# Designing a minibinder against UPF0250 protein CBB94_16490

The target is UPF0250 protein CBB94_16490, from Gammaproteobacteria.

Target sequence: MRVNDGPKITFPCDYPIKVIGDGVVGLSDLVLNIASEYDDTLTADKLSERQSREGNYRSITIRFRATGEDQLALLFSALKKQDVIRMVL

Starting binder sequence: GEEEELEREFLRLSKEVLRLADRLEAFGLPDFEMMLSDQKSRIKSAVKSGMKTRAFIENLRDLAAMLSRELAEAEAQ

All structures and binding effects described here come from computed models of the complex, not from measurements.

## Helix 3 and its neighbours

The first mutant carries Asn59→Phe. In the parent, the best design so far, this helix 3 asparagine lies against target Phe76 and hydrogen-bonds to target Lys80. The substitution is predicted to reduce binding sharply. No reliable bound arrangement emerges, perhaps because the ring is too bulky and cannot replace the hydrogen bond.

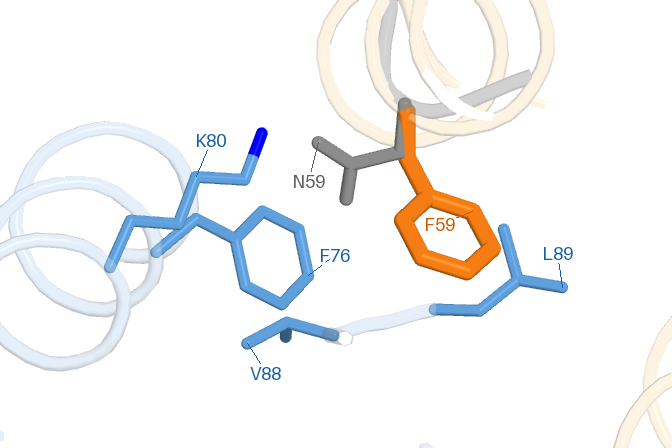
Asn59→Phe is overlaid on the parent's pose near target Phe76, Lys80, Val88 and Leu89, with the old side chain gray, the new one orange and target residues blue. In every panel, a dashed line is a polar contact in that particular model; the text follows the consensus of the predictions, so the two can differ.

The next mutant combines Glu3→Leu, in helix 1, with Phe56→Leu, in helix 3. The old residues touch target Pro7 and Leu89, respectively. Afterwards, the binder is expected to show a loss in affinity. Leu3 finds no lasting partner, while Leu56 still meets target Leu89 with a smaller side chain. Either change could be responsible.

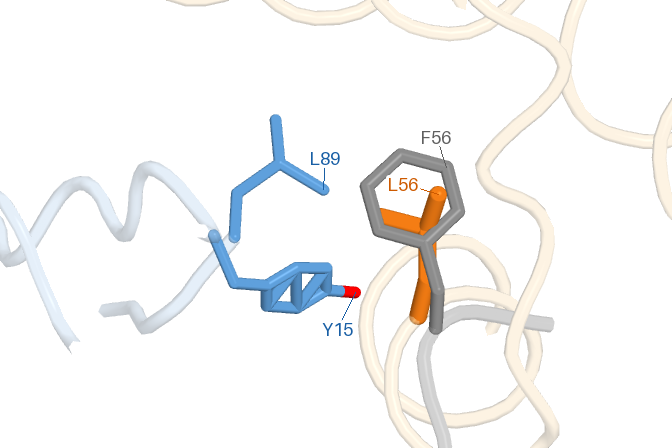
Phe56→Leu is shown with target Tyr15 and Leu89.

Thr53→Lys alters the loop before helix 3, where threonine nestles among target Ile9, Tyr15, Glu69 and Leu72 and hydrogen-bonds to Tyr15. What follows in the model is severe impairment of binding. The complex cannot be placed with confidence, suggesting that a long, charged chain fits this snug site poorly.

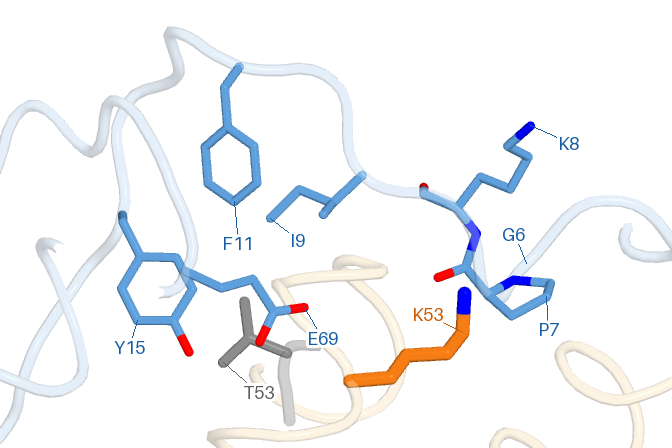
Thr53→Lys is overlaid on the parent's pose near target Ile9, Tyr15 and Glu69.

Leu60→Trp enlarges a helix 3 residue that rests on target Leu89. This is predicted to reduce binding. Trp60 makes no stable target contact, binder Ile43 loses target Leu89, and binder Thr53 loses target Tyr15. The large ring probably disturbs the surrounding packing, despite new contacts from binder Arg42 and Phe56.

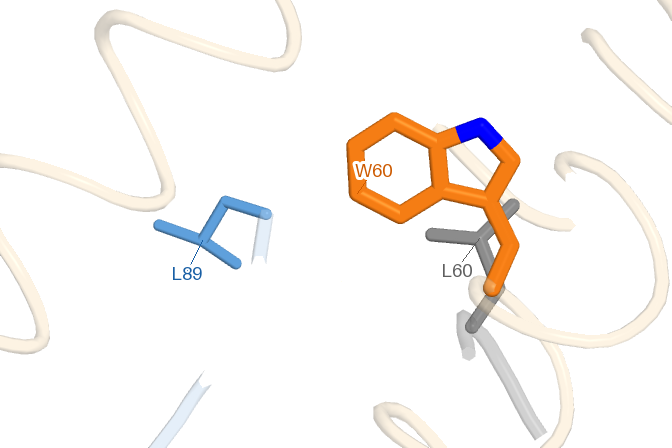
Leu60→Trp is shown with target Leu89.

Arg54→Met changes the start of helix 3, whose backbone hydrogen-bonds to target Glu69. The expected affinity is about level with the parent's, and the parent is kept. Methionine preserves the bond and adds packing against Glu69. A backbone interaction plausibly depends little on the side chain.

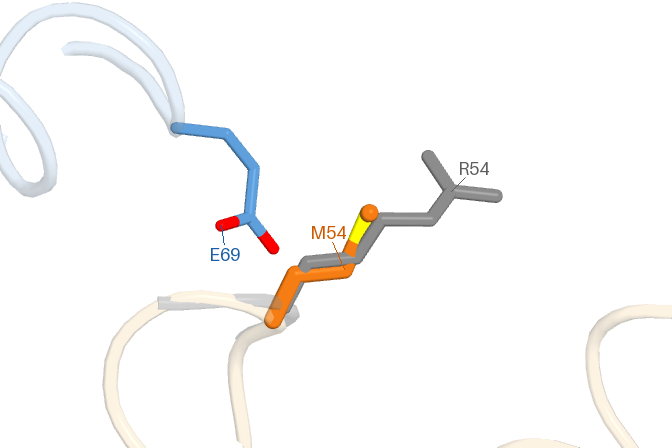
Arg54→Met is shown with target Glu69.

Glu7→Arg is paired with Asn59→Ser. Glu7, in helix 1, has no regular partner, while Asn59 contacts target Phe76 and Lys80. The modelled result is enhanced binding, and this mutant becomes the parent. Arg7 forms a salt bridge with target Asp5. Binder Ser59 keeps the Lys80 hydrogen bond, adds one to the backbone of target Val88 and touches target Leu89. Both charge pairing and a compact hydroxyl could help, but their shares cannot be separated.

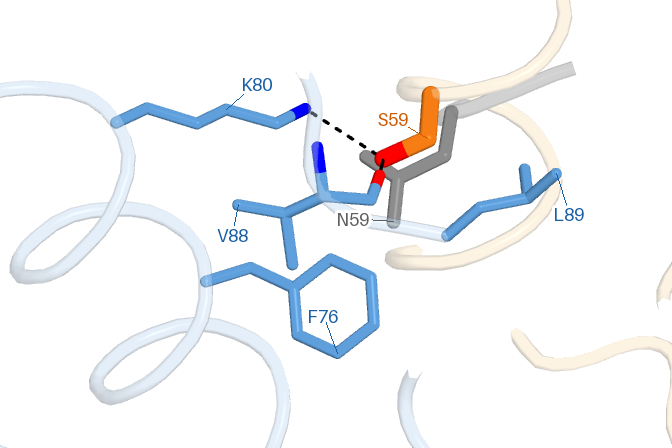
Asn59→Ser is shown with target Phe76, Lys80, Val88 and Leu89.

Ser59→Phe and Leu63→Ile come next, replacing that serine and a helix 3 leucine that lies on target Met87. Together they are predicted to reduce binding greatly. Again there is no dependable pose. Since Phe59 alone did this earlier, it is the likelier cause, and the effect of Ile63 remains unknown.

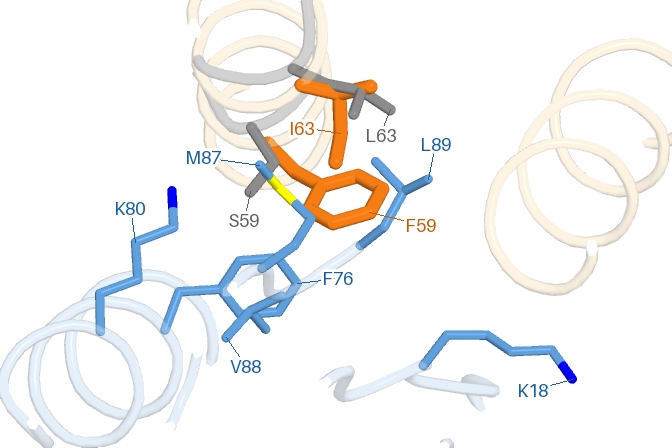
Ser59→Phe and Leu63→Ile are overlaid on the parent's pose near target Phe76, Lys80, Met87, Val88 and Leu89.

Asp62→Glu lengthens a helix 3 acid that forms a salt bridge with target Lys80. The binder is expected to gain affinity, and the substitution is carried forward. Glu62 keeps the bridge and also packs against the lysine, while binder Leu63 gains target Leu89. The extra methylene probably gives the acid a more comfortable reach.

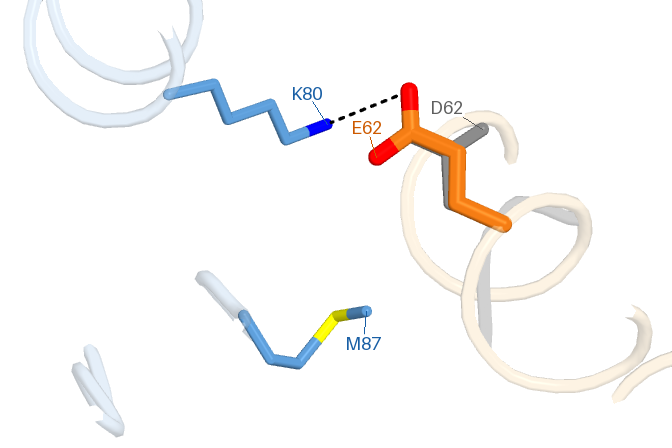
Asp62→Glu is shown with target Lys80 and Met87.

Phe56→Tyr and Leu60→Asn add polarity beside target Leu89, which Phe56 packs against and Leu60 now only grazes. The predicted consequence is impaired binding. Tyr56 merely brushes target Tyr15, and Asn60 has no consistent contact. The patch seems to prefer nonpolar groups, although neither substitution is tested alone.

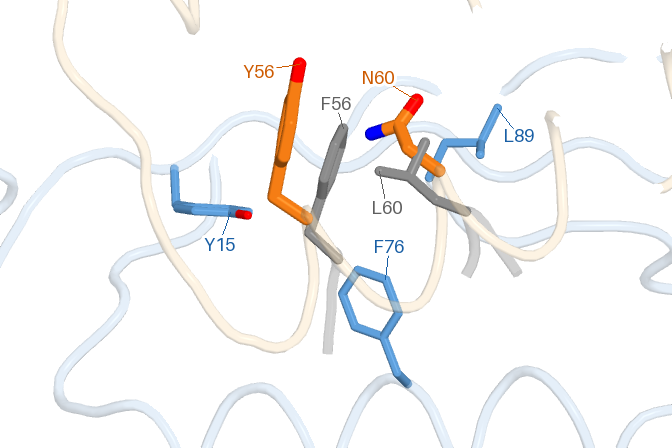
Phe56→Tyr and Leu60→Asn are shown with target Tyr15, Phe76 and Leu89.

## Helix 2, its flanking loops and the facing side of helix 3

Met51→Arg replaces a loop residue lying on target Ile9 and Tyr15. This is not predicted to alter binding appreciably, so the parent stays. Arg51 retains Ile9 and trades Tyr15 for a hydrogen bond to the backbone of target Asp14, apparently an even exchange.

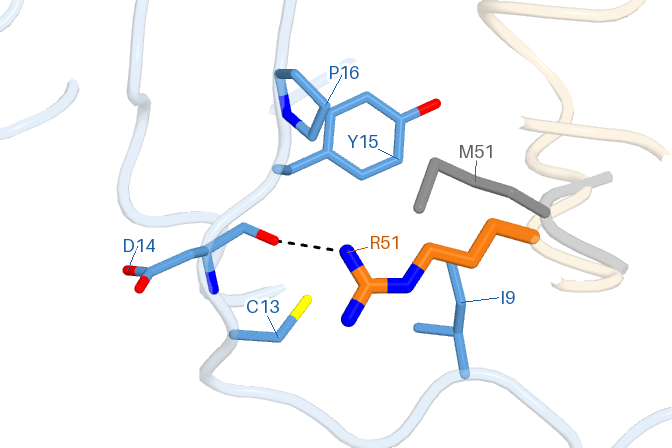
Met51→Arg is shown with target Ile9, Asp14 and Tyr15.

Leu60→Gln changes only the leucine that grazes target Leu89. The binder shows a large loss in predicted affinity. Gln60 has no steady partner, binder Phe56 loses target Leu89, and hydrogen bonds disappear between binder Asp38 and target Ser59, and between binder Ser59 and target Lys80. With tryptophan and asparagine also appearing in poorer mutants, leucine likely supports its neighbours through both size and hydrophobicity.

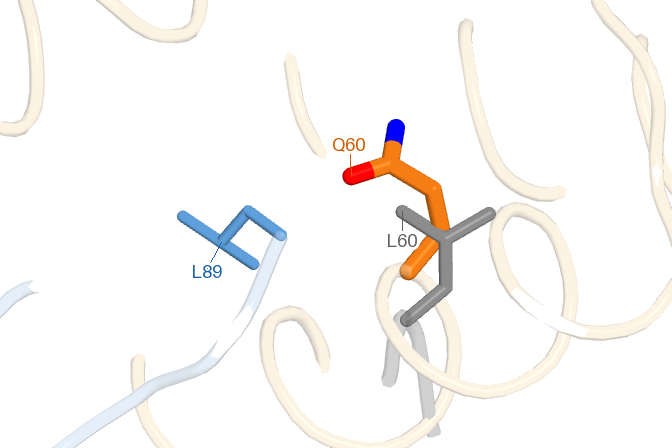
Leu60→Gln is shown with target Leu89.

Lys48→Arg swaps a helix 2 residue that has no persistent target contact. The model gives no net effect on binding, and lysine is retained. Arginine also stays clear of the target, so the unchanged charge presumably makes it an equivalent.

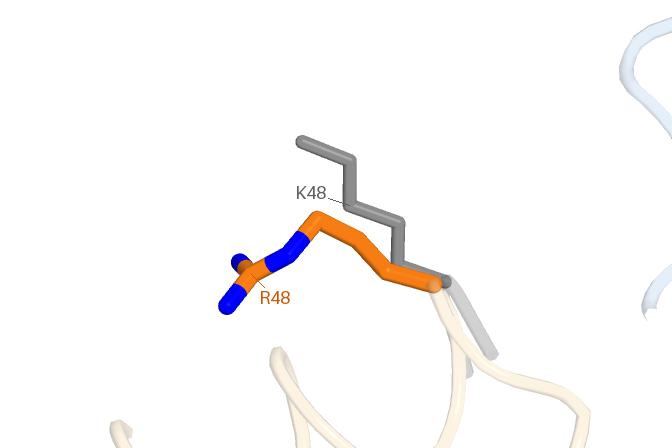
Lys48→Arg is shown with no target residue near enough to draw.

Asp31→Glu comes with Gln39→Lys. Asp31, in the loop before helix 2, hydrogen-bonds to target Ser52, Asn56 and the Glu54 backbone, while Gln39 in helix 2 touches target Leu89. The pair is predicted to reduce binding heavily. Glu31 loses those bonds and only skims target Tyr57, whereas Lys39 contacts target Met87 and Leu89. The longer acid probably misfits the target's loop, though the lysine may contribute.

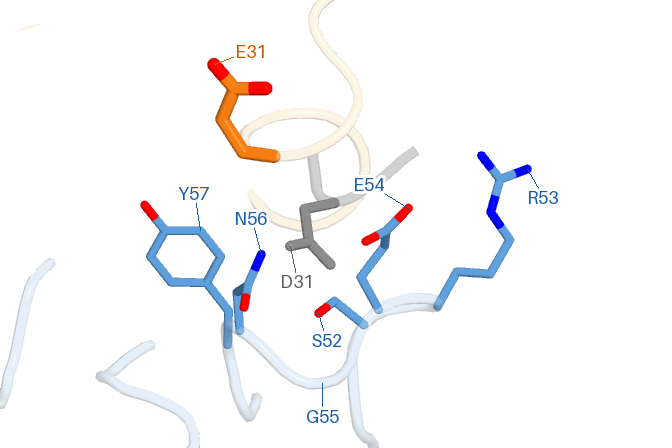
Asp31→Glu is shown with the target segment from Ser52 to Tyr57.

Ile43→Leu reshapes a helix 2 side chain that sits against target Leu89. A steep loss in affinity is expected. Leu43 no longer holds that contact, and binder Leu63 loses it too. The two isomers branch differently, so shape appears to matter here beyond hydrophobicity.

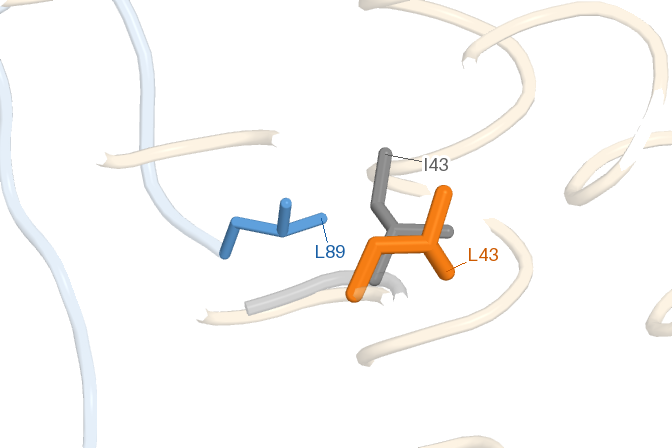
Ile43→Leu is shown with target Leu89.

Gly50→Arg is combined with Ser59→Gln. The loop glycine lightly touches target Pro7, and the serine bonds to target Lys80 and the Val88 backbone. What follows is strong impairment of predicted binding. Arg50 only skirts target Gly6 through Ile9. Gln59 keeps Lys80 and meets target Phe76 but loses Val88. Crowding at position 59 would agree with the phenylalanine mutants, but removing glycine could also strain the loop.

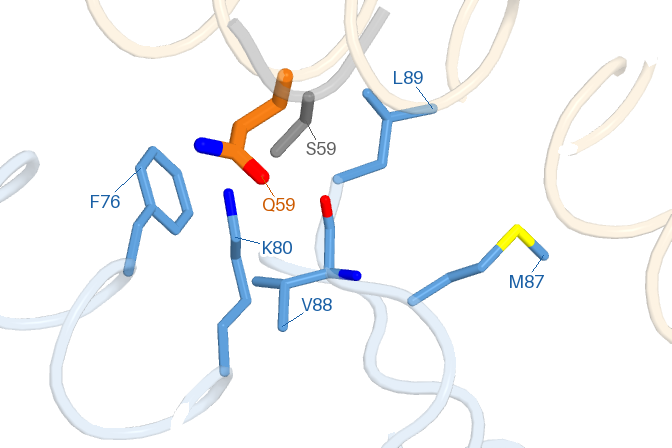
Ser59→Gln is shown with target Phe76, Lys80 and Val88.

Met35→Pro replaces a residue early in helix 2 that packs against target Ile20. In this binder, it is predicted to boost binding, and it is kept. Pro35 lies against target Tyr57 instead, and binder Asp31 gains a hydrogen bond to the backbone of target Arg53. Proline is often tolerated near the start of a helix, and its rigidity may help position the preceding loop.

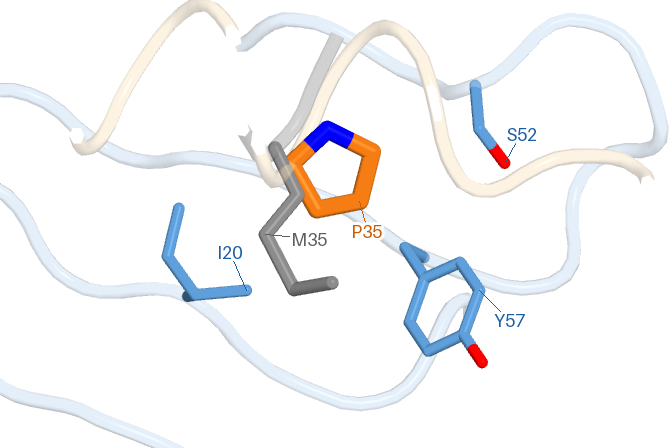
Met35→Pro is shown with target Ile20, Ser52 and Tyr57.

## The whole interface

The best design carries Glu7→Arg, Met35→Pro, Asn59→Ser and Asp62→Glu. Its interface is modelled with confidence, and its predicted binding is far better than that of the starting design.

Final binder sequence: GEEEELRREFLRLSKEVLRLADRLEAFGLPDFEMPLSDQKSRIKSAVKSGMKTRAFIESLRELAAMLSRELAEAEAQ

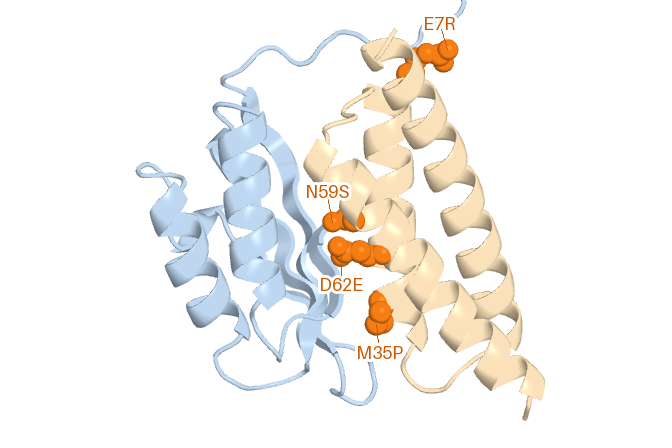
The final complex shows the target in pale blue and the binder in pale orange, with side chains that differ from the start as orange spheres.

The predictions favor nonpolar binder residues around target Met87 and Leu89, with Phe56, Leu63 and Met66 making contact. Ile43 and Leu60 are best preserved, although neither is a steady contact in the final model. Beside target Lys80, the preferred combination is a small hydrogen-bonding residue at binder position 59 and glutamate at 62. Compact Thr53 suits the site at target Tyr15, and Arg7 complements target Asp5.

Along the target's strands and the Ser52 to Tyr57 loop, the models favor short, acidic Asp31 and rigid Pro35. Binder Met34 provides broad packing, Asp38 pairs with target Lys18 and Arg50, and Arg42 bonds to the target backbone, though these three are never varied. Binder positions 48, 51 and 54 tolerate the replacements tried. The predictions argue against bulk at 59, lysine at 53, leucine at 43, oversized or polar residues at 60 and, less certainly, a longer acid at 31.